# Shaping a helical minibinder against ribosome-binding factor A

A serine flanked by valines puts a polar spot on an otherwise hydrophobic stretch of strand in Mycoplasma ribosome-binding factor A. This strand, with nearby helices and a loop, forms the site for a 72-residue, three-helix minibinder. All structures and binding changes here are computed predictions, not laboratory measurements.

Target sequence: MVNIKTQKRKESLLLRELNLILQREIKSEILKSVSVVETRLSADNSHVKIFYQFIPIPEDLTIQSIEEELENKLKEIRMILASKLDWRTVPELTFVYDTSLDRANQIDKILKEDKNK

Starting binder: SEISERLLEKLKEAFEEMEEVVKKLPGDEALKELAKRFEKIIDYIIKNRASEKVIVTVYRMIKIYTEVFRNQ

The predicted pose of the binder on its target:
């Protein structure tokens, strides 16, 4: 397939690698509760917005504690990401807490996938 | 609620799929620990009747990680 969605392929790769980095490479119990749900890469590959959610279970995790830990680990995350990518430019990372979610729409999608009917 | 129970059923199905994928990755201790964390989260959701928002969030995370694991 050459009808390219190069930007979407790069965004999918970033999403996969960042989730793996958070689980495998970064020694942070706080960040193990974080999942990257979407990445949006700029056209020149210089910046990526990393949308995330977190589960405040079993601990009393707050958005502030997540943001502080992400800031503390940002250089390490980017350095590891650079070692995983074969790109000439490694994007600068901006983590964005995902607050805009259409719950009703997502619920309908999940329930319509019921194959046990 | 009825919607919550149906969502819980989908959540359990998603987790079972995740467990099957993780079993095919022997030696990846971090991913096995992640699956165990999701198991505990699901148990918490059931016992505490967590909100539909929490169920949907955890479901999405499980689907994302299952696909990540499947493709290495």
């Amino acid at each position: 397939m050459v009808n390219i969605k190069t930007q979407k392929r790069k965004e999918s790769l970033l999403l996969r690698e960042l989730n793996l980095i958070l689980q495998r490479e970064i020694k942070s119990e706080i960040l193990k509760s974080v999942s990257v749900v979407e990445t949006r890469l700029s056209a020149d590959n210089s910046h990526v917005k990393i949308f995330y959610q977190f589960i405040p279970i079993p601990e009393d995790l707050t958005i502030q504690s997540i943001e502080e830990e992400l800031e503390n680990k940002l250089k390490e995350i980017r350095m590891i990401l650079a070692s995983k990518l074969d790109w000439r430019t490694v994007p600068e990372l901006t983590f964005v807490y995902d607050t805009s979610l259409d719950r009703a729409n997502q619920i309908d999608k999940i329930l319509k996938e019921d194959k046990n009917k | 609620s009825e919607i919550s129970e149906r969502l819980l059923e989908k959540l359990k199905e998603a987790f079972e799929e995740m467990e099957e994928v993780v079993k095919k990755l022997p030696g990846d201790e971090a991913l096995k620990e992640l699956a165990k964390r999701f198991e505990k989260i699901i148990d918490y959701i059931i016992k505490n009747r967590a909100s539909e928002k929490v169920i949907v969030t955890v479901y999405r995370m499980i689907k994302i990680y299952t696909e990540v694991f499947r493709n290495q």

Each mutant is made from the running best, initially the starting binder, and compared with it. Replacements carry forward only where stated.

## 1. Glutamine 72 to asparagine

Changing glutamine 72 to asparagine leaves predicted affinity about level. The binder's terminal residue only grazes target Arg16 and Leu20 beforehand, and Arg16 and Arg24 afterward, so shortening it probably costs little.

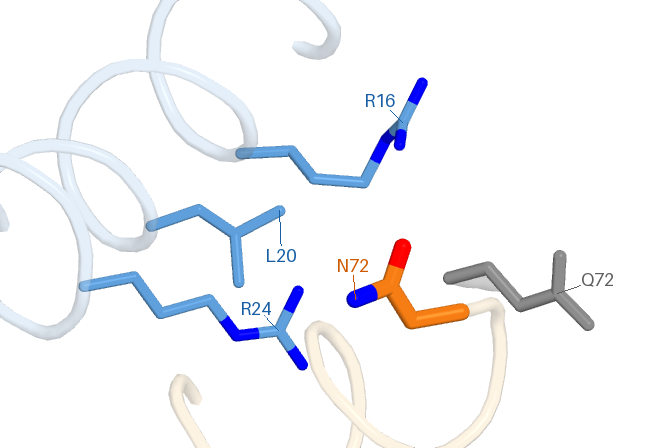
Glutamine 72 (gray) to asparagine (orange), with target Arg16, Leu20 and Arg24 in blue. Each close-up shows one of several predicted models, with close polar atoms joined by dashes; the text goes by what most predictions agree on, which may be fewer bonds.

## 2. Tyrosine 59 to glutamine, isoleucine 64 to phenylalanine

Together, tyrosine 59 to glutamine and isoleucine 64 to phenylalanine are predicted to impair binding severely. On binder helix 3, Tyr59 rests on target Ile110 and hydrogen-bonds to Glu113, while binder Ile64 meets target Val37. The mutant cannot be placed reliably; losing one ring or adding the other could be responsible.

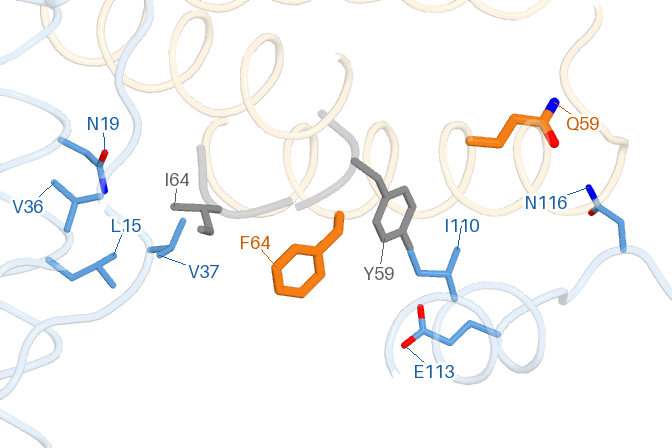
Tyrosine 59 to glutamine and isoleucine 64 to phenylalanine, overlaid on the earlier pose near target Val37, Ile110 and Glu113.

## 3. Leucine 7 to arginine, leucine 31 to glutamate

With leucine 7 to arginine and leucine 31 to glutamate, predicted affinity falls. Leu7 on binder helix 1 nestles against target Ile107, Ile110 and Leu111, while Leu31 on binder helix 2 skims target Leu20 and Arg24. Charges plausibly suit these positions poorly, though no dependable pose shows how.

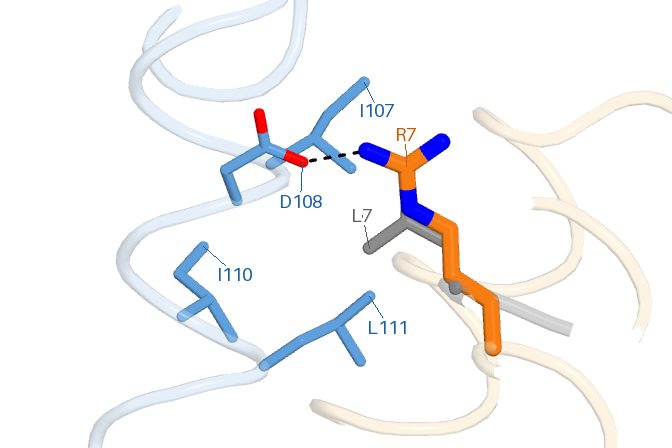
Leucine 7 to arginine beside target Ile107, Asp108, Ile110 and Leu111.

## 4. Tyrosine 65 to threonine

The tyrosine 65 to threonine mutant underperforms in silico. From binder helix 3, tyrosine lies against target Asn19 and Gln23 and hydrogen-bonds to both. Threonine keeps no consistent contact, probably because it is too short.

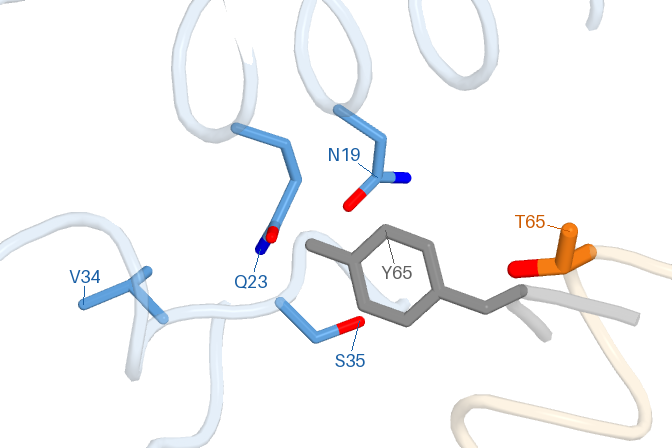
Tyrosine 65 to threonine with target Asn19, Gln23, Val34 and Ser35.

## 5. Isoleucine 64 to methionine, tyrosine 65 to phenylalanine

Combining isoleucine 64 to methionine with tyrosine 65 to phenylalanine leaves predicted binding essentially unchanged. Methionine trades target Val37 for Asn19, and phenylalanine stays against target Asn19 and Gln23 without the hydrogen bonds. Gains elsewhere may compensate: binder Tyr44 hydrogen-bonds to target Glu59, and binder Phe69 reaches target Leu20.

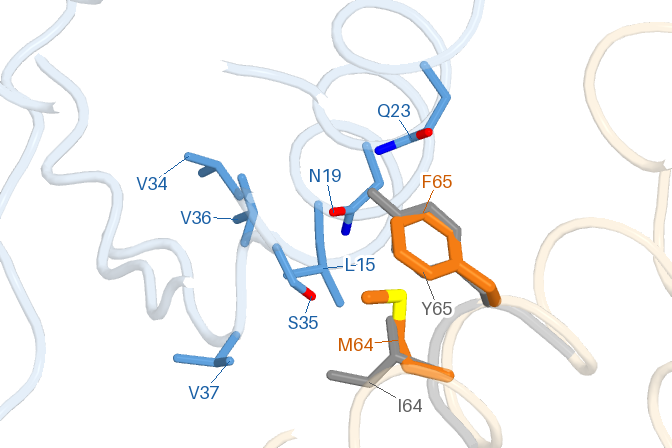
Isoleucine 64 to methionine and tyrosine 65 to phenylalanine near target Asn19, Gln23 and Val37.

## 6. Lysine 63 to arginine, tyrosine 65 to glutamine

Lysine 63 to arginine plus tyrosine 65 to glutamine is predicted to boost binding greatly, and this mutant becomes the running best. On binder helix 3, lysine has no lasting partner, whereas arginine forms a salt bridge with target Glu113. Glutamine keeps the packing and hydrogen bond with target Asn19, leaves Gln23, and hydrogen-bonds to Ser35, the serine among the valines.

A long, flexible amide seems well suited to linking the target's helix and strand. Binder Phe38, Val68 and Phe69 also gain packing against target Ile55, Asn19 and Leu20, respectively. Neither replacement can be credited alone.

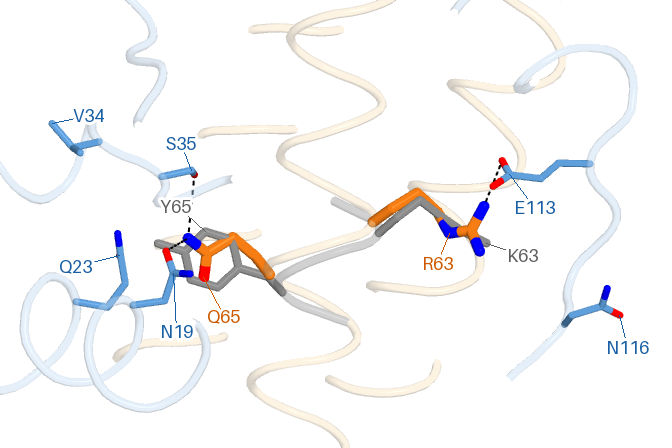
Lysine 63 to arginine and tyrosine 65 to glutamine with target Asn19, Gln23, Ser35 and Glu113.

## 7. Arginine 37 to glutamate

Predicted affinity falls steeply on changing arginine 37 to glutamate. From binder helix 2, arginine forms a salt bridge with target Glu29 and lies along Lys32 despite their like charges. Glutamate holds neither, perhaps repelled by Glu29. Binder Arg60 also swaps target Val37 and Asp98 for Gln106 and Glu113.

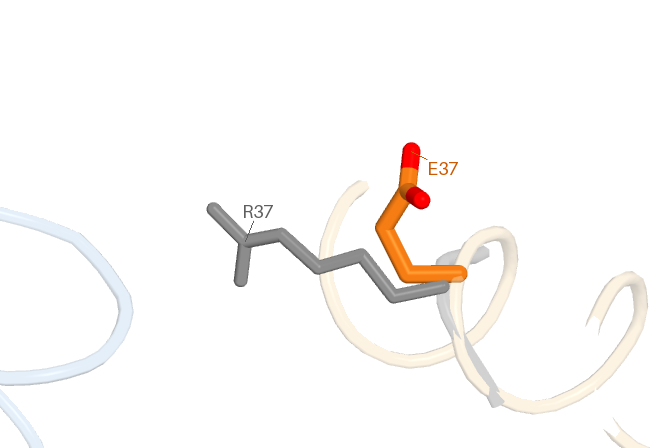
Arginine 37 to glutamate, with the old binder overlaid on the new pose and no target residue near enough to draw.

## 8. Arginine 37 to valine

Changing arginine 37 to valine is predicted to diminish binding sharply. Valine gives up target Glu29 and Lys32 and merely brushes Ile55. Since a neutral residue also fares badly, arginine's reach and positive charge probably matter in themselves.

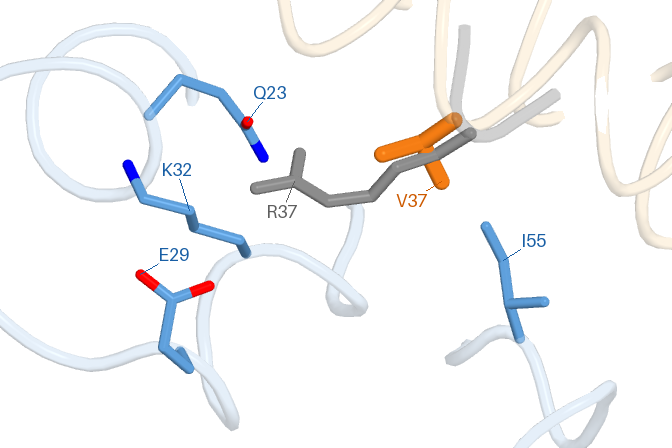
Arginine 37 to valine with target Gln23, Glu29, Lys32 and Ile55.

## 9. Glutamate 13 to asparagine, isoleucine 64 to methionine

Glutamate 13 to asparagine with isoleucine 64 to methionine is predicted to destabilize the complex greatly. Glu13 on binder helix 1 hardly reaches target Lys115, while binder Ile64 sits on target Val37. The mutant's placement is uncertain, so contacts cannot explain why methionine is tolerated in mutant 5 while this pair is not.

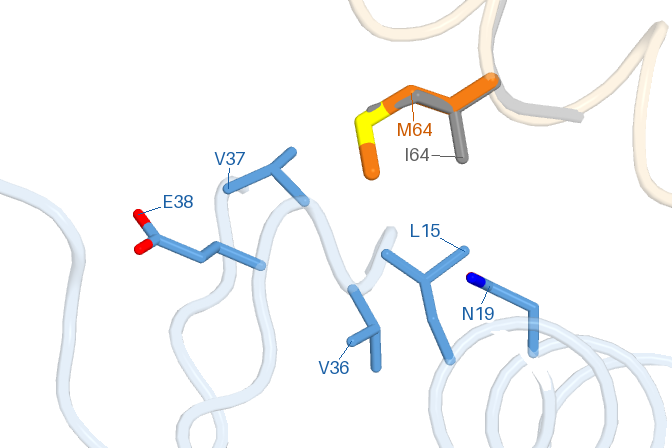
Isoleucine 64 to methionine, overlaid on the earlier pose near target Leu15, Asn19 and Val37.

## 10. Arginine 37 to glutamine, phenylalanine 69 to glutamine

The mutant carrying arginine 37 to glutamine and phenylalanine 69 to glutamine underperforms badly in silico. Binder Gln37 loses the salt bridge to target Glu29. On binder helix 3, Gln69 exchanges packing against target Leu20 and Gln23 for a hydrogen bond to Arg24. Losing arginine could suffice, given mutants 7 and 8, so the ring's contribution is unclear.

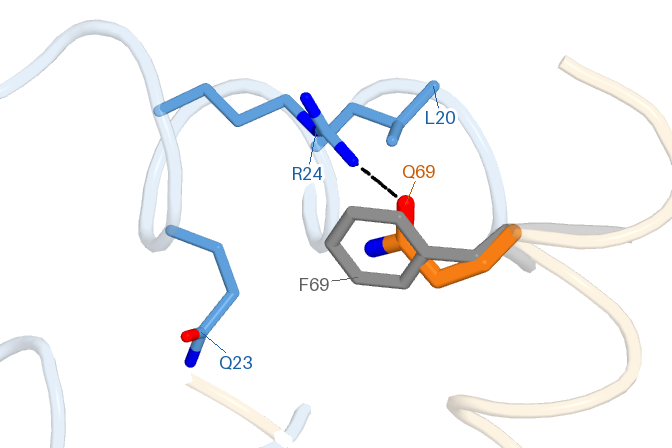
Phenylalanine 69 to glutamine beside target Leu20, Gln23 and Arg24.

## 11. Arginine 60 to tyrosine

Switching arginine 60 to tyrosine is predicted to impair binding heavily. On binder helix 3, arginine leans on target Val37 and pairs with Asp98. Tyrosine instead meets target Leu101, Gln106 and Ile110, hydrogen-bonding to Gln106. These gains apparently cannot repay the lost salt bridges, including that between binder Arg37 and target Glu29.

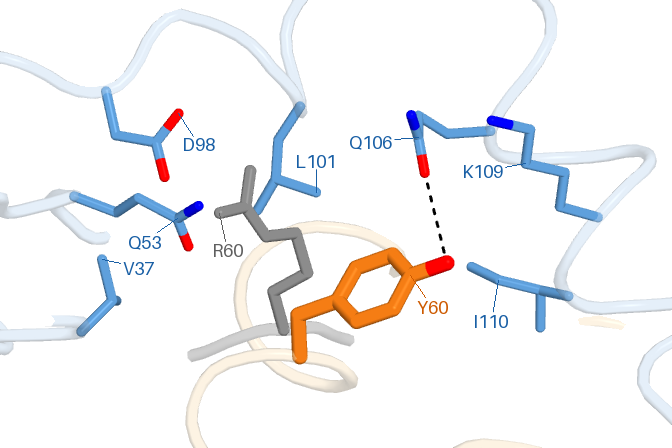
Arginine 60 to tyrosine among target Val37, Asp98, Leu101, Gln106 and Ile110.

## 12. Methionine 61 to valine, valine 68 to tryptophan

After methionine 61 to valine and valine 68 to tryptophan, predicted affinity falls. Both lie on binder helix 3. Methionine spans target Ser35, Gln53, Phe54 and Ile55, but its shorter replacement retains only Gln53. Binder position 68 moves from target Arg16, Asn19 and Leu20 to Ser12, Leu15 and Arg16. The binder shifts, possibly to accommodate tryptophan, and its Arg37 loses target Glu29.

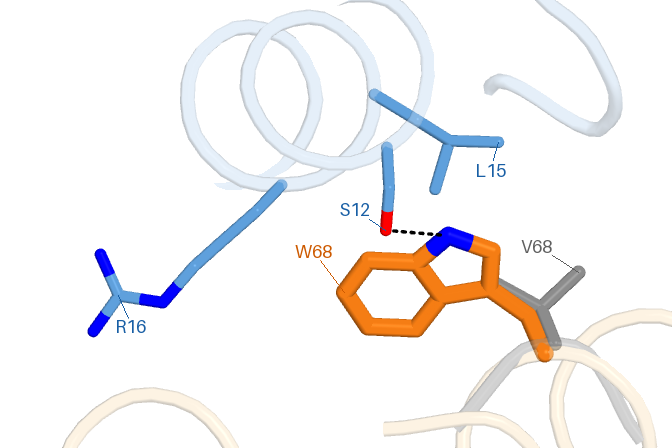
Valine 68 to tryptophan near target Ser12, Leu15 and Arg16, with the old binder overlaid on the new pose.

## 13. Isoleucine 64 to glutamine, glutamine 65 to asparagine

Isoleucine 64 to glutamine and glutamine 65 to asparagine are jointly predicted to destabilize the complex severely. Binder Gln64 abandons target Val37 for a hydrogen bond to Gln53, while binder Asn65 keeps target Ser35 but loses Asn19. The binder moves, breaking salt bridges to target Arg24 and Glu29. Lost hydrophobic packing and shorter reach may both contribute.

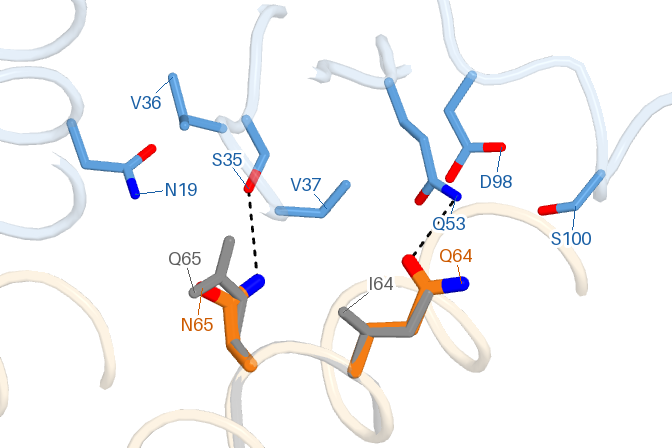
Isoleucine 64 to glutamine and glutamine 65 to asparagine near target Asn19, Ser35, Val37 and Gln53, with the old binder overlaid on the new pose.

## 14. Leucine 7 to phenylalanine, aspartate 28 to glutamate

Pairing leucine 7 to phenylalanine with aspartate 28 to glutamate is predicted to diminish binding greatly. Leucine fits against target Ile107, Ile110 and Leu111, and Asp28 in a binder loop pairs with target Arg24. Both replacements keep the general chemistry but add size, which may spoil the fit; no trustworthy pose emerges to confirm this.

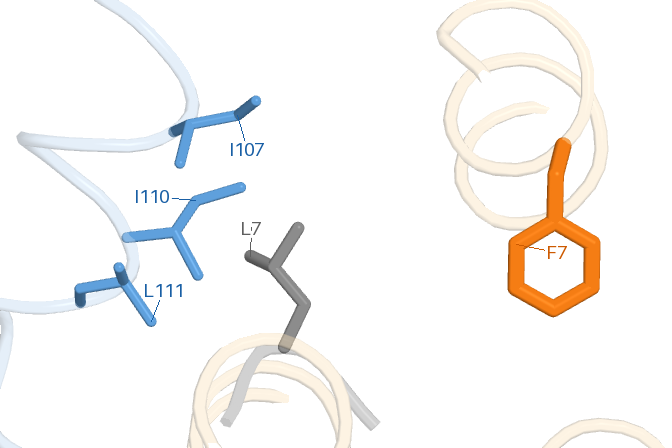
Leucine 7 to phenylalanine, overlaid on the earlier pose beside target Ile107, Ile110 and Leu111.

## 15. Glutamate 52 to aspartate

With glutamate 52 to aspartate, predicted affinity rises, and the replacement joins the running best. Either side chain, early in binder helix 3, makes only glancing contact with target Ile107. The contacts do not explain the gain.

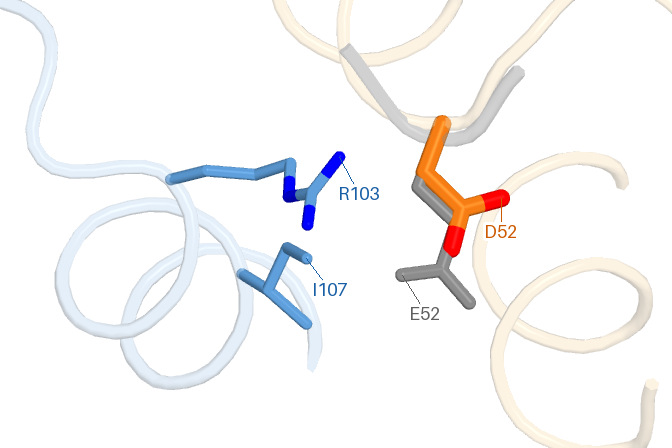
Glutamate 52 to aspartate near target Arg103 and Ile107.

## 16. Leucine 34 to tyrosine

The leucine 34 to tyrosine mutant underperforms by a wide margin in silico. Both residues contact target Gln23 from binder helix 2. However, binder Thr57, Arg60 and Phe69 lose contacts with target Gln53, Asp98 and Leu20, respectively, suggesting that the bulky ring disturbs the seating of helix 3.

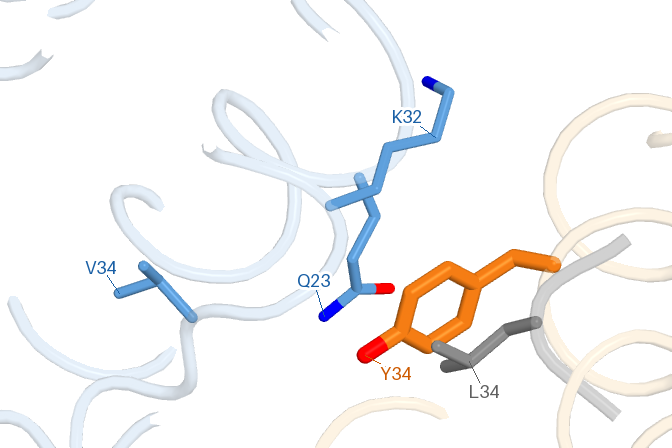
Leucine 34 to tyrosine with target Gln23, Lys32 and Val34.

## 17. Aspartate 28 to asparagine, isoleucine 64 to methionine

On combining aspartate 28 to asparagine with isoleucine 64 to methionine, predicted affinity falls sharply. Asparagine removes the charge that pairs with target Arg24, and methionine replaces the branched side chain on target Val37. With no reliable pose, their effects cannot be separated.

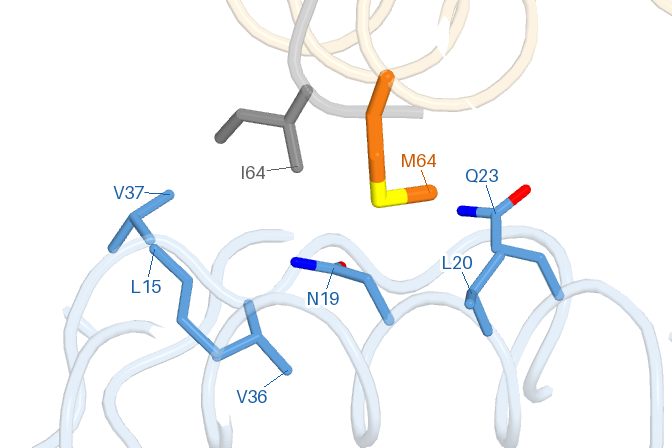
Isoleucine 64 to methionine among target Leu15, Asn19, Leu20 and Val37.

## 18. Isoleucine 41 to alanine, methionine 61 to glutamine

Isoleucine 41 to alanine with methionine 61 to glutamine is predicted to improve binding, and both enter the running best. On binder helix 2, alanine largely gives up isoleucine's packing against target Ile55. Glutamine, like methionine, lies against target Ser35 and Phe54, but adds hydrogen bonds to Ser35 and the Phe54 backbone. Binder Thr57 now hydrogen-bonds to target Gln53.

The amide plausibly satisfies polar groups on the strands while preserving methionine's reach, though the smaller alanine may also help the binder settle.

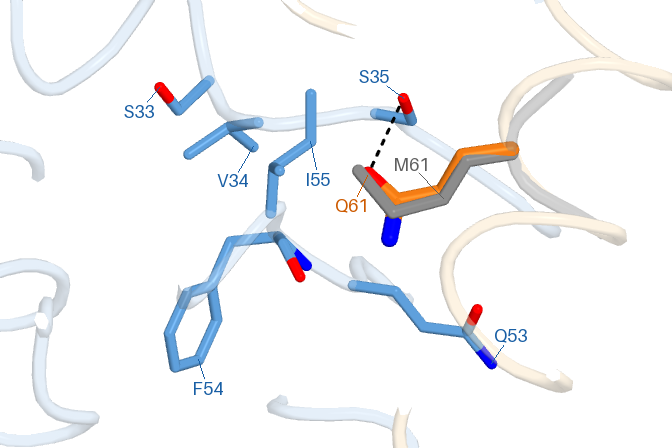
Methionine 61 to glutamine with target Ser35, Gln53, Phe54 and Ile55.

## The overall best

Mutant 18 far outperforms the starting binder in silico. It carries isoleucine 41 to alanine, glutamate 52 to aspartate, methionine 61 to glutamine, lysine 63 to arginine and tyrosine 65 to glutamine.

Final binder: SEISERLLEKLKEAFEEMEEVVKKLPGDEALKELAKRFEKAIDYIIKNRASDKVIVTVYRQIRIQTEVFRNQ

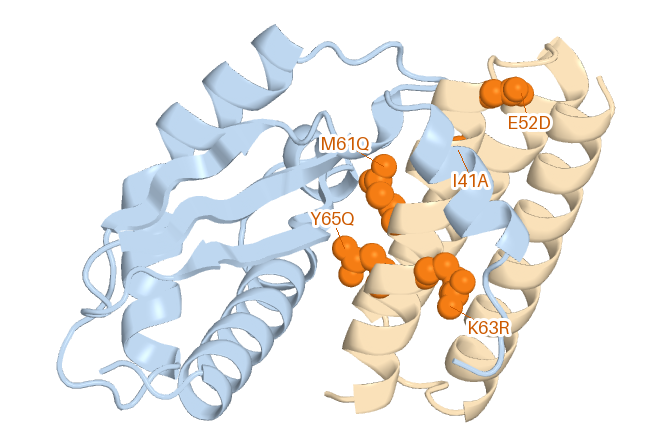
The final complex, with the target pale blue, the binder pale orange and side chains differing from the start as orange spheres.

## What this target wants

The predictions favor glutamines at binder positions 61 and 65, long enough to hydrogen-bond with target Ser35, Asn19 and the Phe54 backbone, although each arrives with a second replacement. Around them, they favor salt bridges from binder Asp28, Arg37 and Arg63 to target Arg24, Glu29 and Glu113, with the clearest evidence for Arg37. In the binder, arginine is also preferred to tyrosine at 60, and aspartate to glutamate at 52.

Hydrophobic support in the model comes from binder Leu7 and Tyr59 on the target helix bearing Ile107 and Ile110, binder Ile64 on target Val37, and binder Val68 and Phe69 on target Leu20. The predictions argue against removing binder Arg37, enlarging Leu34 or placing a short side chain at 65. Less certainly, because the evidence comes from paired replacements, they disfavor charge or extra bulk at 7, aromatic or polar residues at 64, and tryptophan at 68.